Substitutions in a minibinder against an IclR family regulator

The target is an IclR family transcriptional regulator from Kocuria.

Target sequence: MAAERSGTVGKALRVLTLLGEHPGGATAGQVAEDAGYPFSTAYRLLHTLVEEEFATYDPREKRYRLGLRVYQLGRRVAHQRGFEGTAAPILQRLTERTGESSILAVLDGDRFLTVHKVDGPQFRTTTDPGDRGPLHTSAVGKVLLAFSDAPVREELLGRIDLSPRTGHSITDRAELSRQVERIRAQGWAGQQEENDTGMAALGVPVLGPGGRLVAAVALAAPLFRSTLGGLQERLPELRQAAEDLALELPSRP

Starting binder sequence: GPNIHEEKGNYSAEYDPEKKKLYLENKPEKNIFIMDLKEVPKIPDSLYELYKDLIDKVREKLGQ

This is the structural model for those sequences.
Amino acid sequence: MAAERSGTVGKALRVLTLLGEHPGGATAGQVAEDAGYPFSTAYRLLHTLVEEEFATYDPREKRYRLGLRVYQLGRRVAHQRGFEGTAAPILQRLTERTGESSILAVLDGDRFLTVHKVDGPQFRTTTDPGDRGPLHTSAVGKVLLAFSDAPVREELLGRIDLSPRTGHSITDRAELSRQVERIRAQGWAGQQEENDTGMAALGVPVLGPGGRLVAAVALAAPLFRSTLGGLQERLPELRQAAEDLALELPSRP
Amino acid sequence: GPNIHEEKGNYSAEYDPEKKKLYLENKPEKNIFIMDLKEVPKIPDSLYELYKDLIDKVREKLGQ
Repeated sequence: MAAERSGTVGKALRVLTLLGEHPGGATAGQVAEDAGYPFSTAYRLLHTLVEEEFATYDPREKRYRLGLRVYQLGRRVAHQRGFEGTAAPILQRLTERTGESSILAVLDGDRFLTVHKVDGPQFRTTTDPGDRGPLHTSAVGKVLLAFSDAPVREELLGRIDLSPRTGHSITDRAELSRQVERIRAQGWAGQQEENDTGMAALGVPVLGPGGRLVAAVALAAPLFRSTLGGLQERLPELRQAAEDLALELPSRP
Repeated sequence: GPNIHEEKGNYSAEYDPEKKKLYLENKPEKNIFIMDLKEVPKIPDSLYELYKDLIDKVREKLGQ
């Protein structure tokens, strides 16, 4: 049956994805355990990935890591989408002017995907380009949810996992829906300790032609420096960055 | 002088005496808070309780 089918290609891609979750590399045994595959299956898939340069093998450590073919393909995506050459200076300037970390993210299924960040001097988040996170607890995620086209927004509101990250996370769909309505009306999203203890964030949409959502851009601050209310004083700078990003990012993903 | 590093479970505190900065890290979340020691009283209670023992150990090694 199609629903039960997991072909060799699907399994290899799953192994490749698992390697990305191990920055220090993974042994074949670790891959087998994480994927739920027999050791011989994991080993064979890893051999193919190394042969195709999607993975590398270090015989001293007996560990596999992502290979340069992955980097090559990712660079082409980043170039096509404008994440590196056009967005980076805008985020850098935003962080320099506000003193706060800045993050650029796009919608990727039911999660946000970080595509660029600049760390501020007093708070470093380790969400790196390529990391995914939840829509319901993050400022960028709430923006992406709220400013998506109505069919996408309504489908997501009904389906996304509302597991809490902190004791302040929203876990009720009706409350999230009401918050989304407020975000759409006011033009920004906030969170204070909903995603991480000790931090707050403020986000706005990057809107292309016709008001189409392209991305979300946000500031994040440690609470000893600024609350969400304090971050709101930076809304003009954040909105200007979003307008600049809208001009520089391609109108199509 | 060398950095002072204290660790307990998923949390660490490190002080760099040359930069005069305290680094508080929650390893699973990979967030790093960076502050002067004088800013410690300004952190929220919820954050302070996570790092209190580590901060105390850092201060003890600094002779404070």

All structures and binding effects here are computed, and none has been measured.

Trial 1. The bottom line on I32D/M35R/L50N is much poorer predicted binding than the starting design, our first running best. In the binder's fourth strand, I32 pairs backbone to backbone with target R124, and M35 rests against target F224. L50, in the second helix, grazes target T197. The variant has no reliable placement on the target, perhaps because three hydrophobic side chains become charged or polar at once.

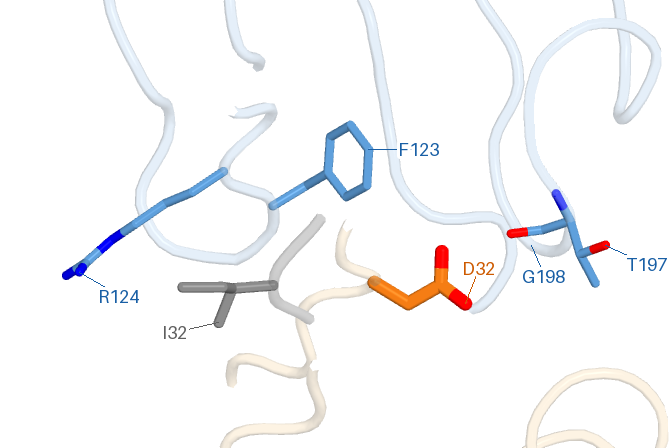
I32D near target F123, R124, T197 and G198, with the variant laid onto the earlier design's pose, the old side chain gray, the new one orange and target residues blue. In every panel, a dashed line is a polar contact in that particular model; the discussion ignores those that don't recur across predictions.

Trial 2. Benchmarked against the running best, E29S/F33Y/I34P ranks far lower for predicted binding. Serine removes a loop charge close to target D196, while tyrosine adds a hydroxyl to a ring lying against target F123, G198, P222 and F224. Binder I34 makes backbone hydrogen bonds with target Q122, and proline lacks the amide hydrogen for such pairing. That may be why no dependable complex emerges.

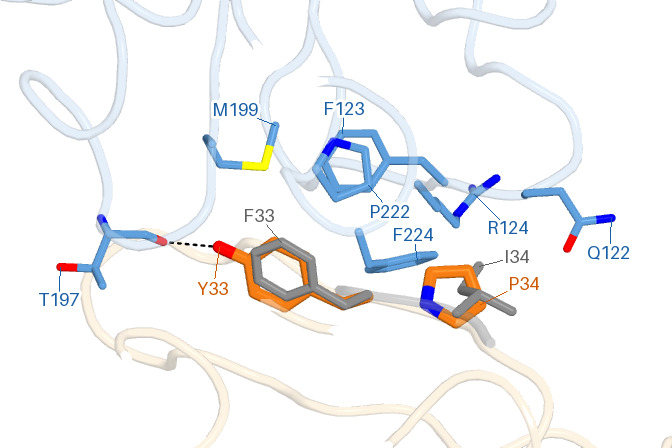
F33Y and I34P beside target Q122, F123, R124, P222 and F224.

Trial 3. With F33M/I34A/S46P applied, binding is expected to drop sharply. Methionine replaces the ring at binder position 33, alanine trims the side chain lying against target Q122 and R124, and proline removes the hydroxyl that binder S46 offers to target E193 from the second helix. The binding mode becomes uncertain, so any of these losses could be responsible.

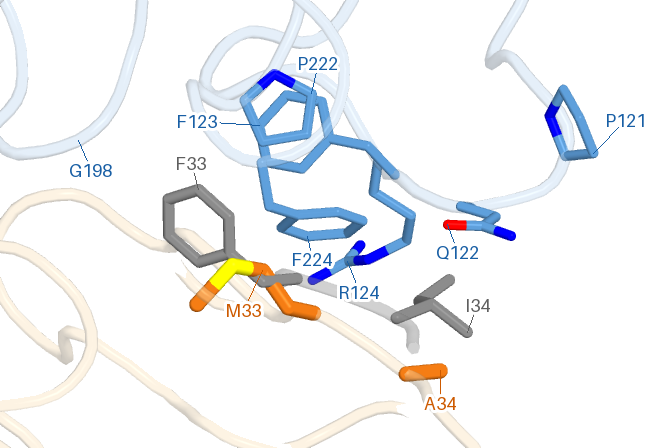
F33M and I34A with target Q122, F123, R124, P222 and F224.

Trial 4. Comparing N31Y/E39K/I43P with the running best gives a worse prediction. Binder N31 lies against target F123 and hydrogen-bonds to D196, a small polar role that tyrosine may fill badly. Binder E39, in the first helix, hydrogen-bonds to target Q122, and both it and loop residue I43 touch target F224. Charge reversal and proline could disturb this region, but the new contacts cannot be resolved.

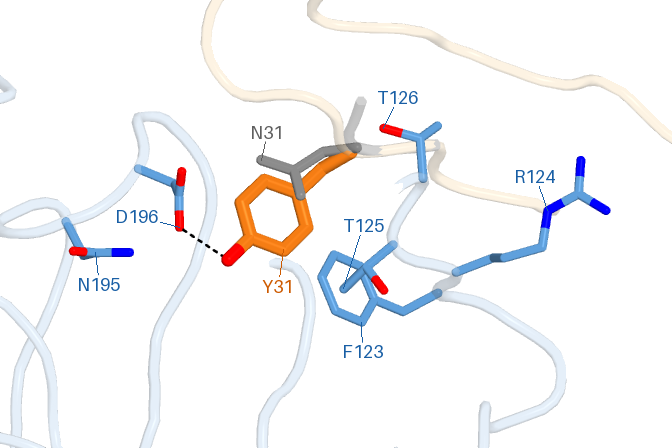
N31Y near target F123, T126, N195 and D196.

Trial 5. Consider E29S/E39Y/P44I, which is predicted to weaken binding greatly. Removing the binder's negative charge near target D196 does not rescue this combination. Tyrosine replaces the glutamate that bonds to target Q122, and isoleucine replaces the loop proline resting on target L223. Losing proline's rigidity might matter, though the modelled complex is too uncertain to show it.

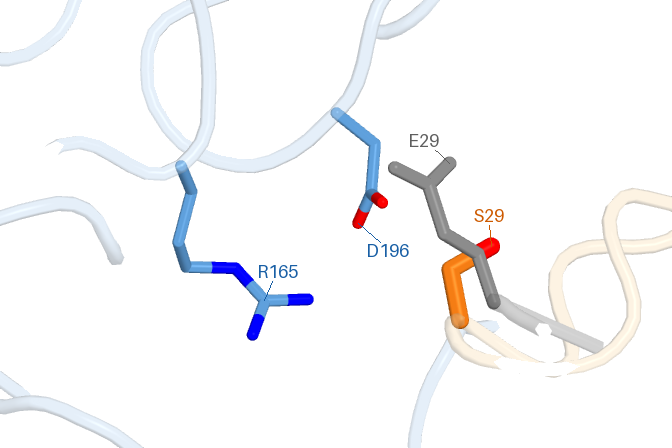
E29S near target R165 and D196.

Trial 6. The verdict on I32D/M35I is far poorer predicted binding, again without a credible arrangement on the target. Aspartate might seem a natural partner for target R124, but binder position 32 pairs with that residue through the backbone, and aspartate favors strands much less than isoleucine does. Isoleucine at binder position 35 stays hydrophobic, yet may not reach target F224 as methionine does.

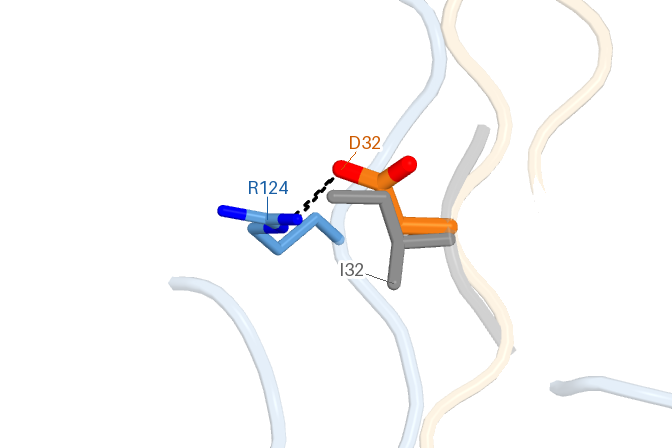
I32D beside target R124.

Trial 7. Against the running best, F33L/K42L ranks much lower for predicted binding. Binder K42, in the first helix, only brushes target F224, whereas F33 is nestled among target F123, G198, P222 and F224. The smaller leucine probably cannot reproduce the ring's broad contact, making F33L the likelier cause, although no trustworthy complex is available to check.

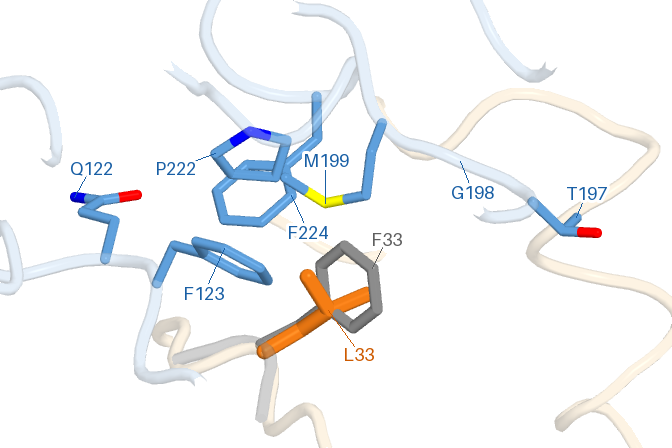
F33L among target F123, G198, M199, P222 and F224.

Trial 8. With F33Y/L47F in place, modelled binding is reduced. Both substitutions add bulk near target G198, which binder F33 contacts and binder L47, from the second helix, lightly touches along with T197. Crowding or a poorly accommodated hydroxyl could explain why the variant finds no clear position, even with an aromatic ring retained.

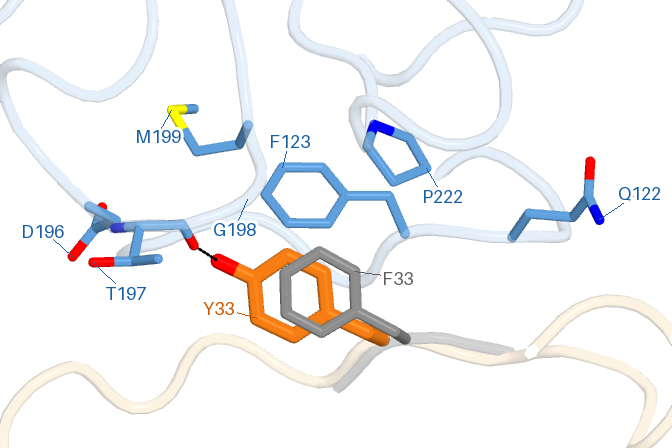
F33Y near target F123, T197, G198, M199 and P222.

Trial 9. For E29L/I34E versus the running best, the prediction is far worse. Leucine removes the binder's charge near target D196 but offers no side-chain hydrogen bonding. Glutamate replaces a branched, strand-favoring residue that lies against target Q122 and R124. No convincing complex results, suggesting that a possible attraction to the arginine is not enough to compensate.

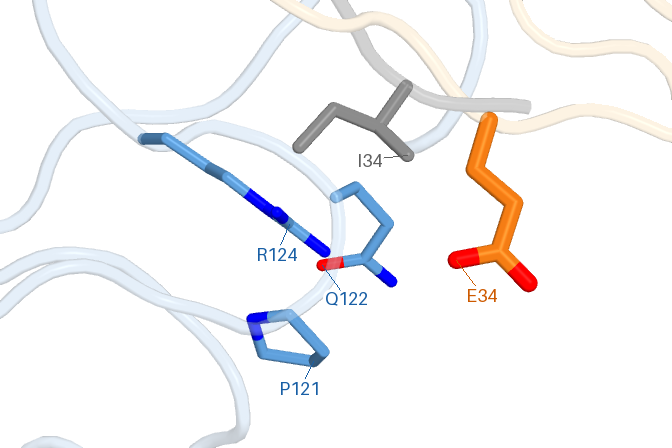
I34E beside target P121, Q122 and R124.

Trial 10. Take N31R/I34T/E39Y, which is expected to bind much more weakly. Arginine could in principle pair with target D196, but is far longer than the asparagine bonded there. Threonine keeps the branching at binder position 34 with less hydrophobic surface, and tyrosine replaces the glutamate beside target Q122 and F224. With the variant's placement unresolved, the cause remains open.

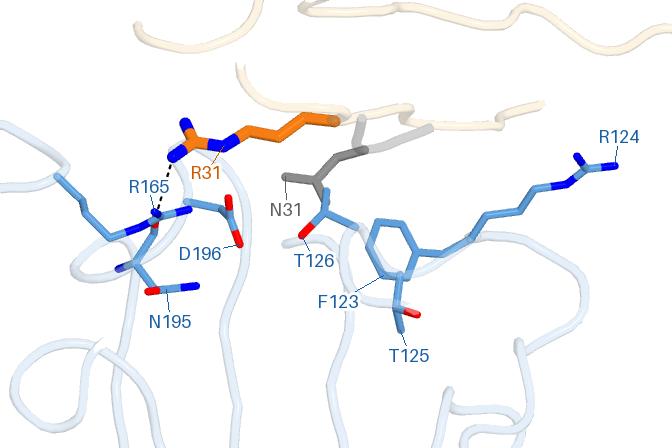
N31R near target F123, R124, R165 and D196.

Trial 11. The upshot of E29D/M35Y/L47R is much poorer predicted binding. Aspartate preserves the like charge near target D196, and tyrosine puts a rigid ring where flexible methionine meets target F224. Arginine brings a long, charged side chain to binder position 47, next to the uncharged target T197 and G198. Each is a plausible liability, and the binder cannot be placed with confidence.

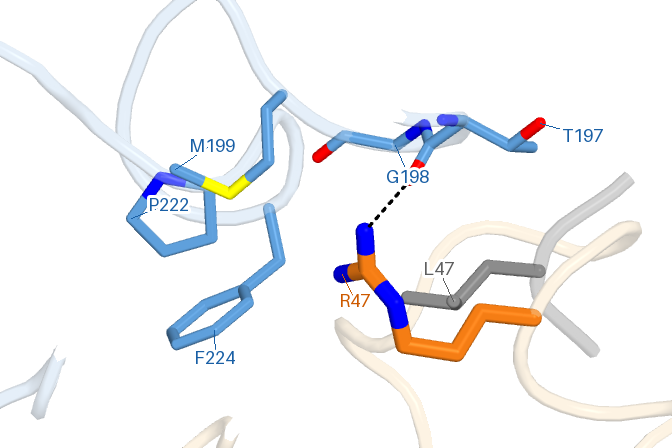
L47R near target T197, G198, M199, P222 and F224.

Trial 12. Set beside the running best, E29Q/E39D/I43L ranks higher for predicted binding. Binder Q29 sheds the like charge, lies against target D196 and hydrogen-bonds to target T197, including its backbone. Binder D39 no longer holds on to target Q122 or F224, while L43 keeps the contact with F224. The neutral amide at position 29 is the likeliest source of the gain, though it is not tested alone. All three substitutions carry forward into the new running best.

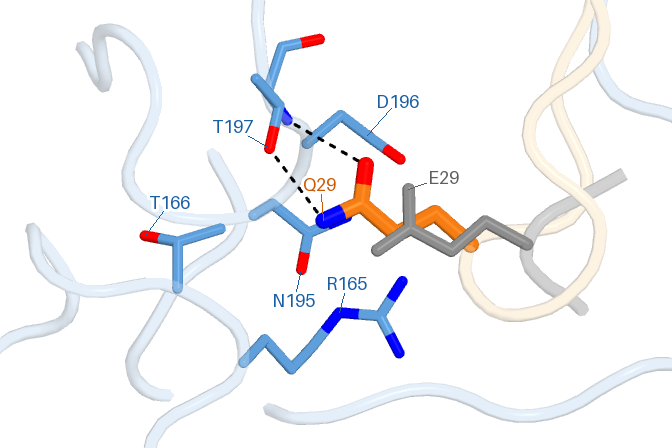
E29Q with target R165, N195, D196 and T197.

Trial 13. With P44S/R59L applied, predicted binding falls steeply. Binder S44 exchanges proline's contact with target L223 for a hydrogen bond to E193, while position 59, in the second helix, stays clear of the target. Binder K42 and L50 settle against target F224 and T197, respectively, but Q29 loses its hydrogen bonds to T197. A more flexible loop may be shifting the interface.

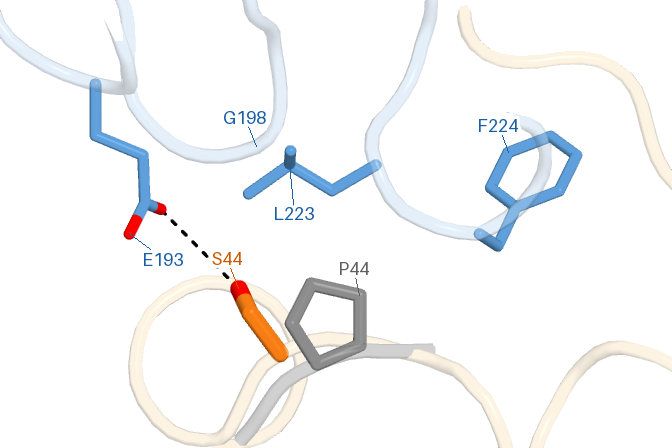
P44S with target E193, G198, L223 and F224.

Trial 14. Comparing H5K/N10D/P44S with the running best yields a far worse prediction. Binder positions 5, in the first strand, and 10, in a loop, make no lasting target contact before or after. S44 only skims target E193, G198 and L223. Binder K42 again gains contact with target F224, and Q29 again loses hydrogen bonding to T197. This repetition with different accompanying substitutions points to the loss of proline, without proving it.

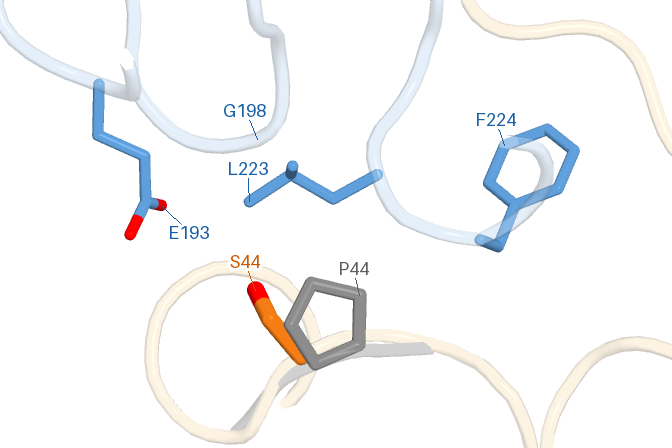
P44S beside target E193, G198, L223 and F224.

Trial 15. Consider E18S/P28I, which is predicted to improve binding. Neither binder loop position touches the target steadily, before or after, so direct contacts do not explain the gain. Elsewhere, the backbone of binder Q29 now hydrogen-bonds to target R165, binder K30 forms a salt bridge with target D131, and binder L50 rests on target T197. Replacing the adjacent proline may let positions 29 and 30 settle differently. Both substitutions are kept.

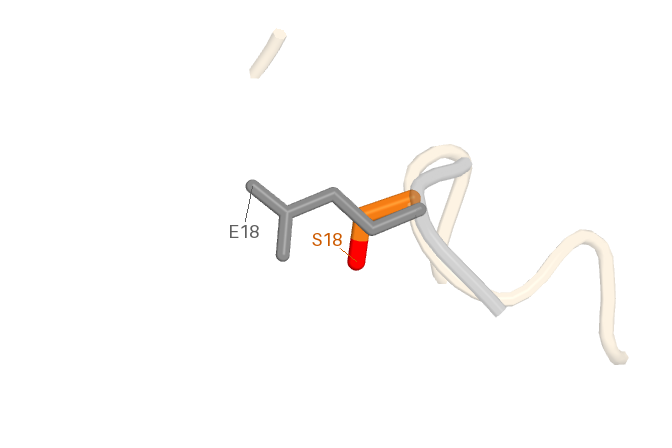
E18S, with no target residue close enough to be drawn.

The best design overall carries E18S/P28I/E29Q/E39D/I43L. It is predicted to bind far better than the start, with a confidently modelled interface.

Final binder sequence: GPNIHEEKGNYSAEYDPSKKKLYLENKIQKNIFIMDLKDVPKLPDSLYELYKDLIDKVREKLGQ

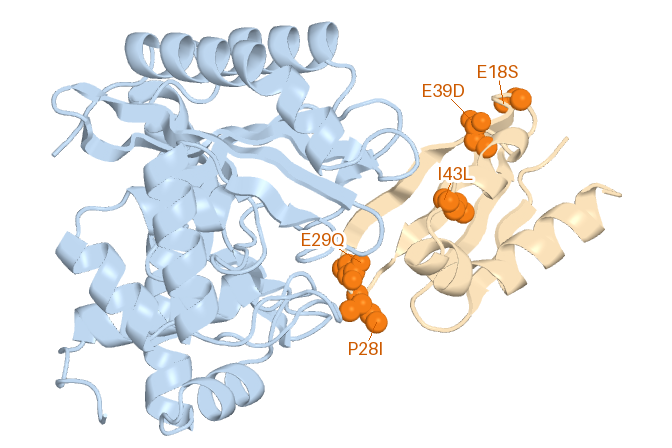
The whole final complex, with the target pale blue, the binder pale orange and the side chains that differ from the start as orange spheres.

For this target, the predictions favor a binder strand whose positions 30, 32 and 34 pair through the backbone with target T126, R124 and Q122. They favor isoleucine at 32 and 34, and phenylalanine at 33 against target F123, G198, M199, P222 and F224. Hydrophobic M35 and L43 cover target F224, P44 meets target L223, and L47 and L50 lie against target T197.

Around this core, the preferred binder side chains are polar: Q29 bonding to target T197, K30 to D131, N31 to D196 and S46 to E193. The contacts of the original binder E39 appear dispensable.

The predictions argue against acidic residues or proline in the pairing strand, replacing F33 or P44, a negative charge at position 29, and bulkier side chains at 31 or 47. Because every trial combines substitutions, these position-by-position preferences remain inferences.